# Refining a Minibinder Against a Bacterial Aldolase/Citrate Lyase Domain Protein

The target is a bacterial HpcH/HpaI aldolase/citrate lyase domain-containing protein, and the sequence used here may be only one domain of it. The binder is a minibinder of 65 residues.

Target sequence: MAAQGLLRARLGRGQALRGLFVGIPSPALIEMAGHAGFDFVVIDNEHGPASLETTEHLLRAAGSVGLAAIVRASGVEQREILRILDLGPAGIQIPQVNTAEQARDLVRFTHFPPEGMRGVAFSTRAAGFGFHGGAEYMQRVDSELQVVAHIETAEALANLDTLLAVDGIDIWFIGPTDLSVSLGYPGQPAHPAVRQAIDDALERIRRAGRIAGLMVTSADDWHTCAQLGARYITFPITMLLGAAMRQLLDKLSTP

Starting binder sequence: GSEAEDEREARKALEKILALARSGKNASGKIQAELMKLSEKQREIYIPLLLKYYSQQQQQQQQQQ

Structure prediction before any mutation:
């Protein structure tokens, strides 16, 4: 809860942040991310197996170490978005935002009236189970919540200028792997044509005065993308852990 | 395919994809299908053409103002 305002303030100052993308629903891994000094985590409910109840526990784990936690939902789906937001995350991240109409729907589903149509309840974890509800809660949440939308399809690229014109999306996140599949280079986000599209999208997001993000898989890529203007940058935890395990086992193996 | 032929096919796809995108309806499957009609070489031509299109549109708007 306190970490929500810190995330928005840091991004508003133009800091490139160090995020961890967590597809494994483990409270301990979330706590470890906080102790290690990551700036935020993304809890994945698109390709991860977490239930809403599990997600709530992951959010509690993040809160215990002062770590901002974003939840990735499965799509622009009003009921799913409402149920996630009532858990009290620092933000929500939505894949497959391809048209301005979808982006406007996302804004409507994530904001309280009159700015949107998010359903109001004060008995939820987001409202401190009734202890922190009311108009102050609604104003705070609308001012602090980070709304993240993916640019990861050929359609989104073709619509990018109209997408970026929609007010109420805080961060535009490029999904390099999904983009590569959509552009016809499956599993090849490093293909020169895909990299050209990514770099142009980052520049267009920056020139529009919007915050850009993406997933990277190396420190060099983090620095390169930050120099191009990306600020909301994630690393996949499974790649970090898998690399560490392989490196250890390689050193313990002998012919 | 010749280089001129590959460029013609990429330009045809660009026109179709821009029309689908401008419809305002989610057309991601149709757009991907149009891209998949192109060869890999033709898709490599398509991406720079799209980016050039937006650059030219921006220049035309500035000249009109």
């Amino acid at each position: 809860m306190a970490a929500q305002g810190l995330l928005r303030a840091r991004l508003g100052r133009g800091q490139a942040l160090r995020g961890l993308f967590v597809g494994i629903p483990s409270p301990a891994l979330i706590e470890m991310a906080g102790h290690a000094g990551f700036d935020f985590v993304v809890i994945d409910n698109e390709h991860g197996p977490a239930s809403l109840e599990t997600t709530e526990h992951l959010l509690r784990a993040a809160g215990s170490v002062g770590l901002a936690a974003i939840v990735r939902a499965s799509g622009v789906e009003q009921r799913e978005i409402l149920r996630i937001l009532d858990l009290g995350p620092a933000g929500i991240q939505i894949p497959q935002v391809n048209t301005a109409e979808q982006a406007r729907d996302l804004v409507r589903f994530t904001h309280f009236p009159p700015e949107g149509m998010r359903g109001v309840a004060f008995s939820t974890r987001a409202a401190g189970f009734g202890f922190h509800g009311g108009a102050e809660y609604m104003q705070r949440v609308d001012s602090e919540l980070q709304v993240v939308a993916h640019i990861e399809t050929a359609e989104a690229l073709a619509n990018l200028d109209t997408l970026l014109a929609v007010d109420g999306i805080d961060i535009w996140f490029i999904g390099p792997t999904d983009l590569s599949v959509s552009l016809g280079y499956p599993g090849q986000p490093a293909h020169p044509a895909v990299r050209q599209a990514i770099d142009d999208a980052l520049e267009r997001i920056r020139r529009a005065g919007r915050i850009a993000g993406l997933m990277v898989t190396s420190a060099d890529d983090w620095h390169t993308c930050a120099q191009l203007g990306a600020r909301y940058i994630t690393f996949p935890i499974t790649m970090l852990l898998g690399a560490a395990m392989r490196q250890l086992l390689d050193k313990l193996s002998t012919p | 395919g010749s280089e001129a032929e590959d460029e013609r096919e990429a330009r045809k796809a660009l026109e179709k994809i821009l029309a689908l995108a401008r419809s305002g309806k989610n057309a991601s499957g149709k757009i991907q299908a149009e891209l998949m009609k192109l060869s890999e070489k033709q898709r490599e031509i398509y991406i720079p053409l799209l980016l050039k299109y937006y650059s030219q549109q921006q220049q035309q708007q500035q000249q009109q103002q």

## The site and the starting interface

Every structure and every outcome described here is computed, not measured, so all statements about binding are predictions.

The site on the target is built mostly from helices. One stretch runs from Ala154 to Leu164 and offers both greasy residues (Leu157, Ala158, Leu160) and acidic ones (Glu155, Asp161). Another runs from Ala193 to Ala208 and combines small alanines with the basic Arg204 and Arg207. Loops at the edge add Gly184, Tyr185 and His191.

The binder meets this surface mainly with two helices and the loop before them. In the loop and helix 2, the backbones of Ala27 and Ser28 hydrogen-bond to the target's Glu155, Ile31 lies against the target's Ala154 and Glu155, and Leu35 and Met36 reach the target's Leu183 and Gly184. Helix 3 supplies the rest. Its early residues, Glu40, Arg43 and Glu44, gather around the target's Tyr185. Its middle residues, Ile47, Leu50 and Leu51, cover the target's helices, and Tyr54 sits beside the target's Arg204.

Each trial below starts from the running best, meaning the best design found so far. At first, that is the starting design.

## Trial 1: Glu40Ser

Should Glu40Ser be adopted, the target is predicted to be held about equally tightly. The starting design remains the running best.

Residue 40 is at the start of the binder's helix 3. As glutamate, it hydrogen-bonds to the target's Tyr185 through its backbone and rests its side chain against the same residue. Serine keeps the backbone bond but loses the side-chain packing. Presumably the small, polar serine costs little here because the backbone contact survives.

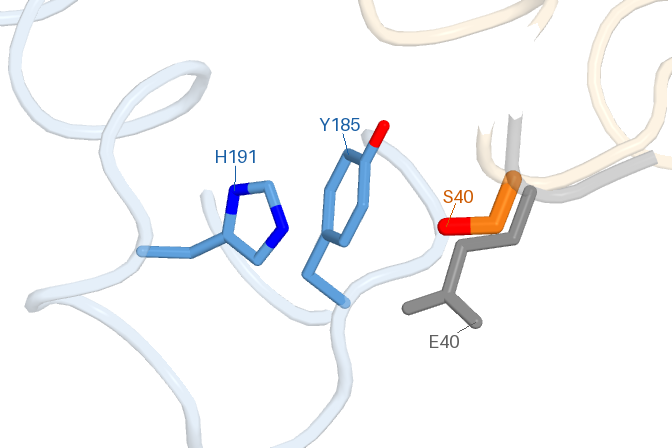
Close-up of Glu40Ser, with the old side chain in gray, the new one in orange and the target's Tyr185 and His191 in blue. Throughout, dashed lines are the polar contacts of just the one model drawn; the text follows the consensus of the predictions, so the two can differ.

## Trial 2: Ile31Asn/Gln58Glu

The target bound by the Ile31Asn/Gln58Glu variant is predicted to associate less readily than with the running best, which stays as it was.

Ile31, in the binder's helix 2, lies against the target's Ala154 and Glu155. Gln58, late in helix 3, has only a marginal contact with the target's Arg207. In the variant, the model places neither new side chain with confidence. Replacing greasy isoleucine with polar asparagine may weaken the packing, but the two mutations arrive together, so the loss cannot be assigned to either one.

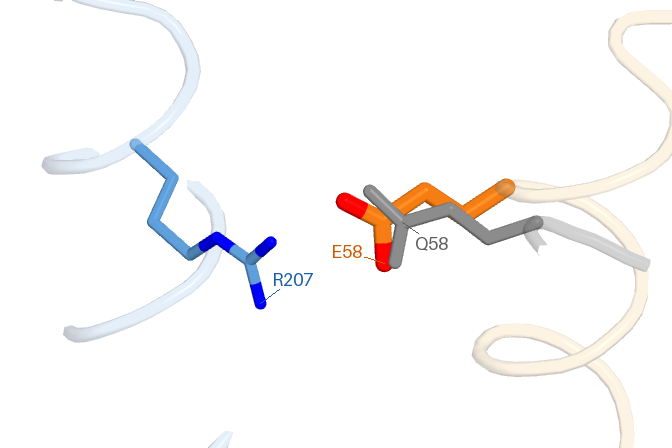
Close-up of Gln58Glu, from the double variant laid onto the earlier design's pose, with the target's Arg207.

## Trial 3: Lys25Asn

With Lys25Asn, the predicted association of this binder with the target seems to hold, neither better nor worse. The running best does not change.

Lys25 belongs to the loop between the binder's first two helices. It only grazes the target's Thr99 and Glu155, and asparagine does the same. Lysine's positive charge might have been expected to matter near an acidic glutamate, but the contact is probably too slight for its loss to show.

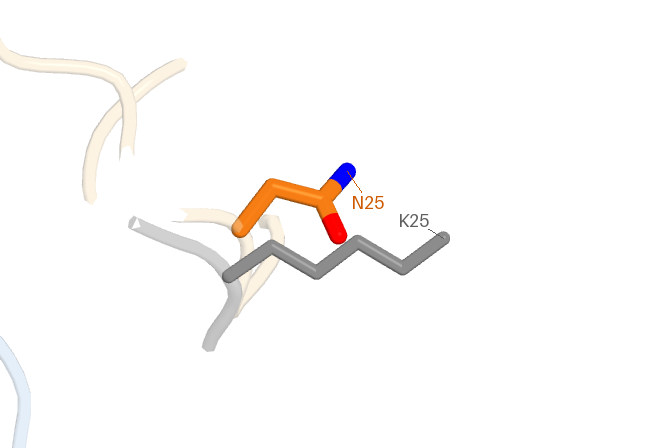
Close-up of Lys25Asn, where no target residue is close enough to be drawn.

## Trial 4: Glu40Asp/Arg43Lys

If we introduce Glu40Asp/Arg43Lys, what we should see, according to the model, is looser binding. The starting design is still the running best.

Both residues are in the first part of the binder's helix 3. Before the change, Glu40 holds the target's Tyr185, while the Arg43 side chain hydrogen-bonds to the backbone of the target's Gly184 and packs against Gly184 and Tyr185. Afterward, neither Asp40 nor Lys43 is confidently placed. Both mutations preserve charge, so charge alone does not account for the result. Since the pair was made together, the blame cannot be divided.

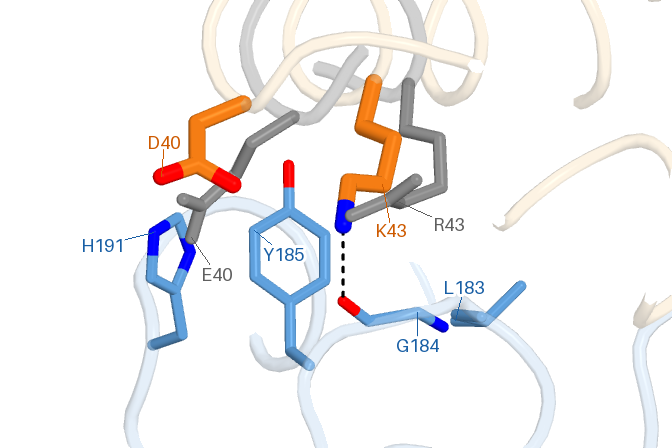
Close-up of Glu40Asp/Arg43Lys, with the target's Leu183, Gly184, Tyr185 and His191.

## Trial 5: Leu51Tyr/Tyr54Ile

Basically, Leu51Tyr/Tyr54Ile pushes predicted binding upward, and by a large margin. This variant becomes the new running best.

The two residues are neighbors on the binder's helix 3. Leu51 packs against the target's Gln196 and Asp200; as tyrosine, it packs against Asp200 and Arg204. Tyr54 gives up a side-chain hydrogen bond to the backbone of the target's Ala158 and, as isoleucine, rests on Asp161 and Arg204. Nearby, the binder's Ile47 gains contact with the target's Ala197, and Ser55 gains a hydrogen bond and packing with Arg204. Some contacts made by Arg43 and Glu44 around Gly184 and Tyr185 disappear. The large aromatic ring at 51 may cover more of the target's helix, but the gain belongs to the pair, not to either mutation alone.

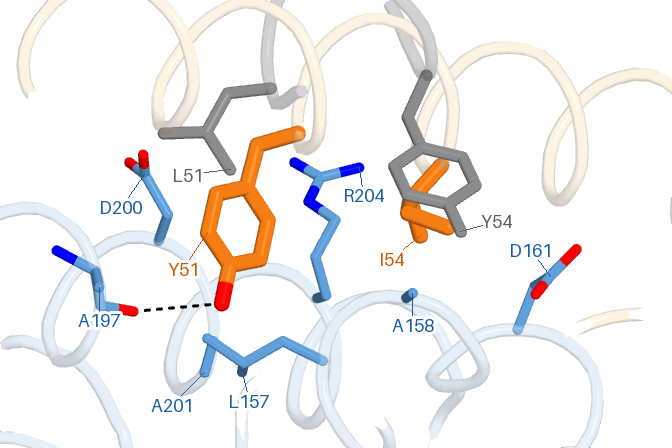
Close-up of Leu51Tyr/Tyr54Ile, with the target's Leu157, Ala158, Asp161, Ala197, Asp200, Ala201 and Arg204.

## Trial 6: Arg22Asn

Should Arg22Asn be adopted, the target is predicted to be held far more weakly. The running best is kept.

Arg22, near the end of the binder's helix 1, does three things at once: its side chain hydrogen-bonds to the backbone of the target's Ala158, hydrogen-bonds to Asn159 and forms a salt bridge with Asp161. Asn22 makes no lasting contact with the target. The likely reason is charge, because neutral asparagine cannot form a salt bridge with Asp161. The binder's Glu44 picks up contacts with the target's His191 and Ala193, but these do not make up for the loss.

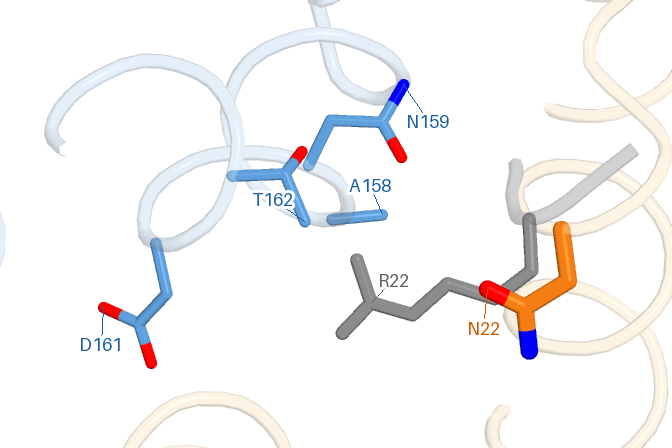
Close-up of Arg22Asn, with the target's Ala158, Asn159, Asp161 and Thr162.

## Trial 7: Glu40Leu

The target bound by the Glu40Leu variant is predicted to associate less readily than with the running best, so the mutation is not carried forward.

In the present running best, Glu40 makes a backbone hydrogen bond to the target's Tyr185, packs against it and also hydrogen-bonds to His191. Leu40 keeps only the packing. Elsewhere, Arg43 loses its hydrogen bond to the backbone of the target's Leu183, and Gln58 loses its contact with Asp161. A plausible reason is polarity: leucine's side chain cannot hydrogen-bond to His191. The neutral result for serine in Trial 1 does not contradict this, since Glu40 had no such bond in the starting design.

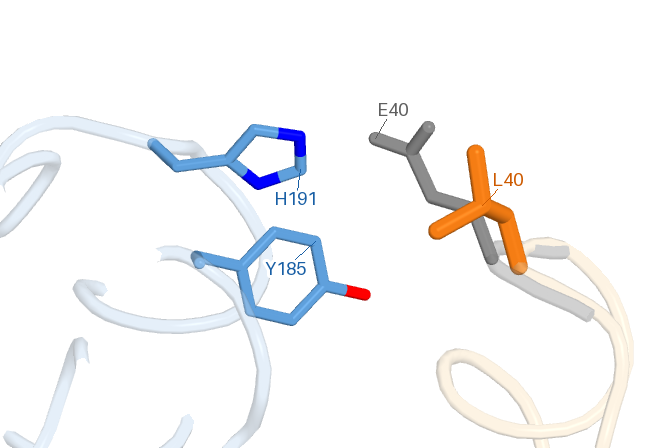
Close-up of Glu40Leu, with the target's Tyr185 and His191.

## Trial 8: Ser55Ala

With Ser55Ala, the association of this binder with the target seems, by prediction, to improve. The variant is the new running best.

Ser55 is on helix 3, where it both hydrogen-bonds to and packs against the target's Arg204. Alanine keeps the packing but gives up the hydrogen bond. Elsewhere, the binder's Tyr51 gains a side-chain hydrogen bond to the backbone of the target's Ala201, while Gln58 loses contact with Asp161. On paper this is a trade rather than a clear gain, and the contacts do not fully explain the improvement.

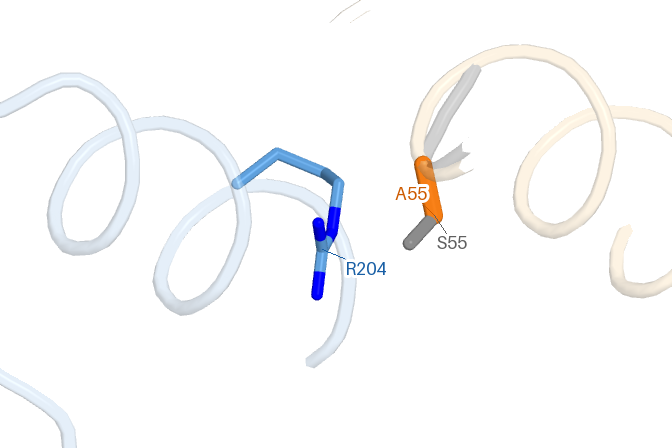
Close-up of Ser55Ala, with the target's Arg204.

## Trial 9: Ile47Met

If we introduce Ile47Met, what the model leads us to expect is much looser binding. The running best stands.

Ile47 is in the middle of helix 3, packed against the target's Ala193 and Ala197. Met47 is not confidently placed. Both side chains are nonpolar, so polarity is an unlikely cause. Size and shape are better candidates: methionine is longer and more flexible than the compact, branched isoleucine.

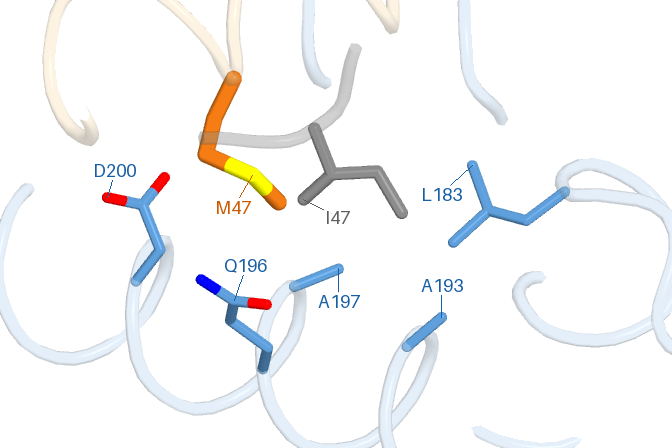
Close-up of Ile47Met, with the target's Leu183, Ala193, Gln196, Ala197 and Asp200.

## Trial 10: Gln57Tyr

Basically, Gln57Tyr pushes predicted binding sharply downward. The mutation is set aside.

Gln57, toward the end of helix 3, packs against the target's Asp161. Tyr57 finds no lasting contact there, perhaps because its ring is too bulky for the space glutamine fills. The change is also felt elsewhere: the binder's Tyr51 loses its hydrogen bonds to the backbones of the target's Ala197 and Ala201, along with its packing on Ala197. New contacts from Arg43 to Tyr185 and from Glu44 to His191 do not compensate.

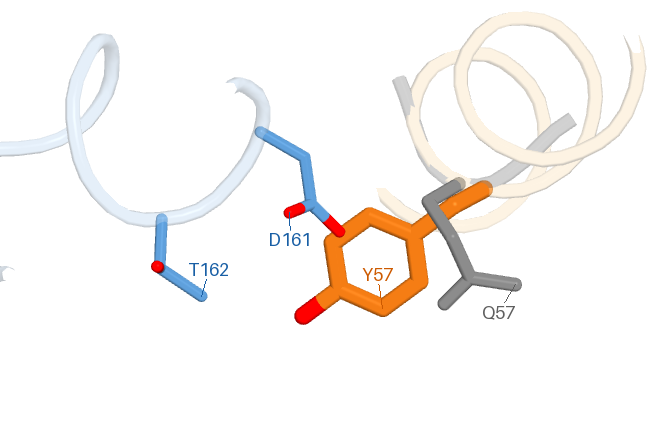
Close-up of Gln57Tyr, with the target's Asp161 and Thr162.

## Trial 11: Tyr51Phe

Should Tyr51Phe be adopted, the target is predicted to be held more tightly. This variant becomes the running best.

Position 51 already carries the tyrosine introduced in Trial 5. That side chain hydrogen-bonds to the backbones of the target's Ala197 and Ala201 and packs against Ala197, Asp200, Ala201 and Arg204. Phenylalanine lacks the hydroxyl group, so the hydrogen bonds go, but all of the packing remains and the target's Leu157 joins it. The inference is that a purely nonpolar ring suits this largely greasy spot better than one with a polar group.

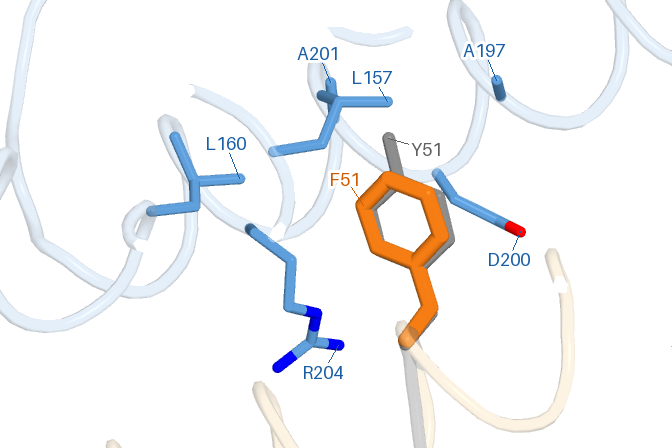
Close-up of Tyr51Phe, with the target's Leu157, Leu160, Ala197, Asp200, Ala201 and Arg204.

## Trial 12: Leu50Phe

The target bound by the Leu50Phe variant is predicted to associate far less readily than with the running best, which is retained.

Leu50 sits next to Phe51 on helix 3 and packs against the target's Leu157 and Ala158. Phe50 is not confidently placed. Both residues are greasy, so the probable problem is size: the larger ring may not fit where leucine does.

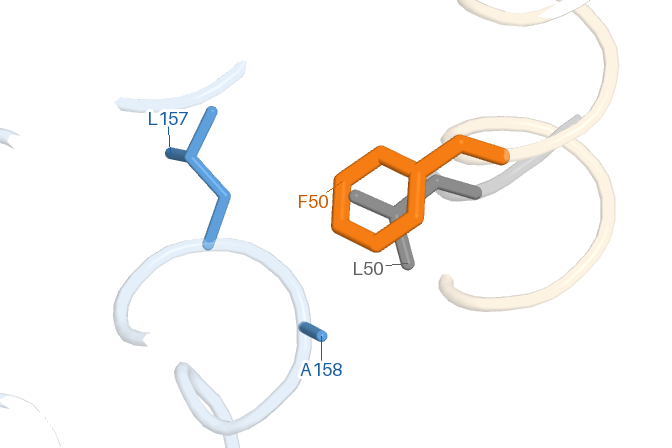
Close-up of Leu50Phe, with the target's Leu157 and Ala158.

## Trial 13: Ile47Met

With Ile47Met, now tested alongside Phe51, the predicted association of this binder with the target seems to deteriorate badly. The running best is unchanged.

This time Met47 is placed, but it touches only the target's Ala197 and no longer reaches Ala193. Glu40 also loses its backbone hydrogen bond to the target's Tyr185, and Arg43 loses its hydrogen bonds to the backbones of Leu183 and Gly184. The same mutation fails in the predictions of Trial 9, which again suggests that isoleucine's compact shape matters here.

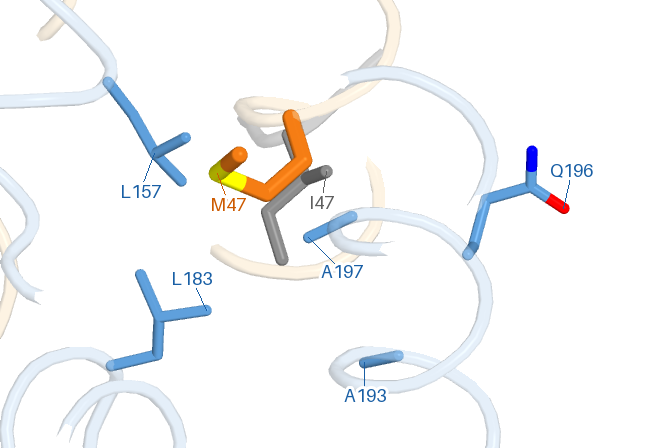
Close-up of Ile47Met in the later design, with the target's Leu157, Leu183, Ala193, Gln196 and Ala197.

## Trial 14: Gln57Tyr/Gln61Phe

If we introduce Gln57Tyr/Gln61Phe, what the model shows is much looser binding. Neither mutation is carried forward.

Before the change, Gln57 packs against the target's Asp161, and Gln61 has a faint contact with the same residue. Neither new aromatic side chain holds a lasting contact. The binder's Arg22 also loses its salt bridge with Asp161 and its hydrogen bond to the backbone of Ala158, while Phe51 loses Leu157. Gln57Tyr was just as harmful by itself in Trial 10, so its bulk is a reasonable suspect, though this pair alone does not show what Gln61Phe contributes.

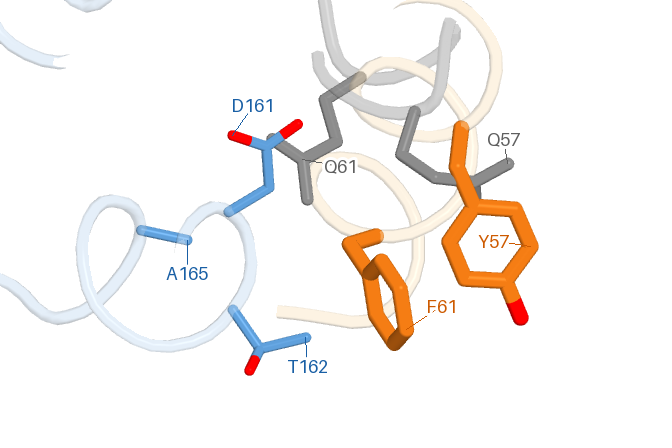
Close-up of Gln57Tyr/Gln61Phe, with the target's Asp161, Thr162 and Ala165.

## Trial 15: Gln61Phe

Basically, Gln61Phe pushes predicted binding nowhere. The running best stays in place.

Alone, Phe61 exchanges glutamine's faint contact with the target's Asp161 for packing against Ala165. The new contact brings no predicted benefit, perhaps because one small alanine offers a ring little to hold. Together with Trial 10, this result makes Gln57Tyr the likelier source of the damage in Trial 14.

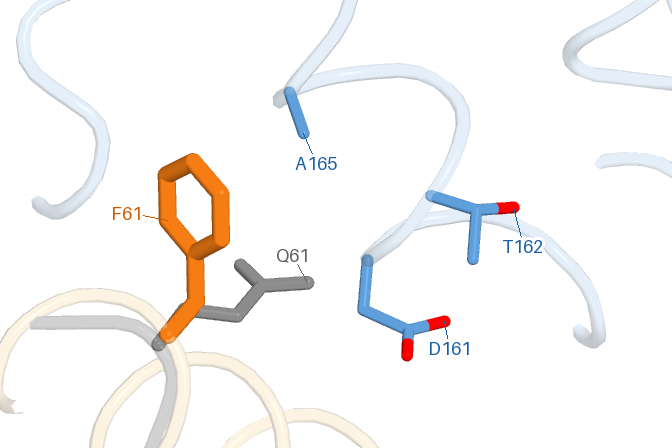
Close-up of Gln61Phe, with the target's Asp161, Thr162 and Ala165.

## Trial 16: Gln62Lys

Should Gln62Lys be adopted, the target is predicted to be held about equally tightly. The running best is not replaced.

Gln62, near the end of the binder's chain, uses its side chain to hydrogen-bond to the backbone of the target's Arg207. Lys62 makes the same kind of bond, which probably explains why so little changes. A new backbone hydrogen bond from the binder's Ala21 to the target's Asn159 adds no visible advantage.

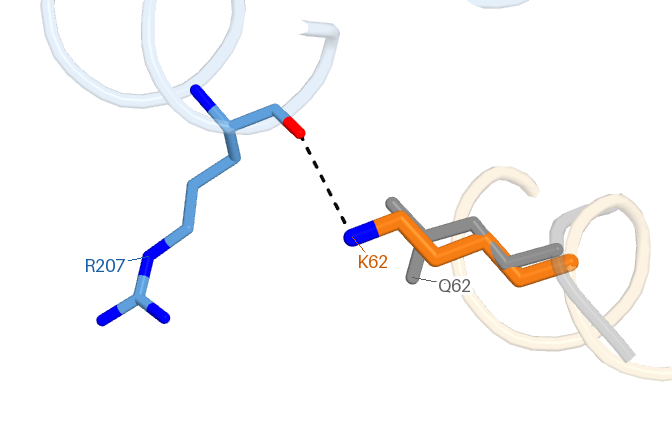
Close-up of Gln62Lys, with the target's Arg207.

## Trial 17: Phe51Ile

The target bound by the Phe51Ile variant is predicted to associate far less readily than with the running best, so phenylalanine stays.

Phe51 packs against five target residues: Leu157, Ala197, Asp200, Ala201 and Arg204. Ile51 keeps only Asp200. Isoleucine is greasy too, so the likely loss is the reach of the aromatic ring.

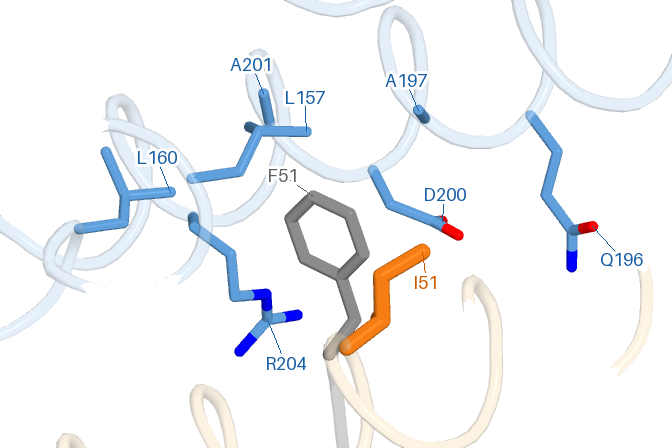
Close-up of Phe51Ile, with the target's Leu157, Leu160, Gln196, Ala197, Asp200, Ala201 and Arg204.

## The final design

The overall best is the variant from Trial 11. It differs from the starting design by Leu51Phe, Tyr54Ile and Ser55Ala, and it is predicted to bind far better than the start.

Final binder sequence: GSEAEDEREARKALEKILALARSGKNASGKIQAELMKLSEKQREIYIPLLFKYIAQQQQQQQQQQ

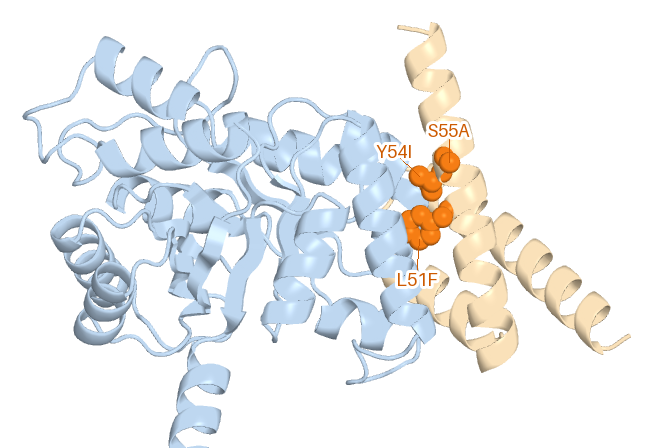
The whole final complex, with the target in pale blue, the binder in pale orange and the side chains that differ from the start shown as orange spheres.

## What this target wants from a binder

The predictions favor a greasy center on helix 3, closely matched in shape. Position 51 wants an aromatic, nonpolar side chain: phenylalanine is preferred to tyrosine, and isoleucine is much worse. Position 47 wants isoleucine rather than methionine against the target's Ala193 and Ala197, and position 50 wants leucine rather than phenylalanine against Leu157 and Ala158. Greasiness alone is not enough; size and shape appear to count as well.

Beside this center, position 55 favors small alanine against the target's Arg204. Isoleucine at 54 is part of the best design, but it was tested only together with a change at 51, so its own value is unproven.

Around the center, the predictions favor well-placed polar groups. Position 22 wants arginine, which pairs with the target's acidic Asp161; neutral asparagine is a poor substitute. Position 40 is better as glutamate than as leucine once it bonds to the target's His191, although serine was tolerated in the starting design. Keeping glutamate at 40 and arginine at 43 is prudent, but their joint replacement does not show which matters more. The same caution applies to isoleucine at 31 and glutamine at 58.

Toward the end of helix 3, tyrosine at 57 is best avoided. Positions 25, 61 and 62 tolerate the changes tried, so they offer freedom but little sign of gain. Contacts from Ala27, Ser28, Gln32, Leu35 and Met36 persist in the final model, but none of these residues was varied, so their importance remains an open question.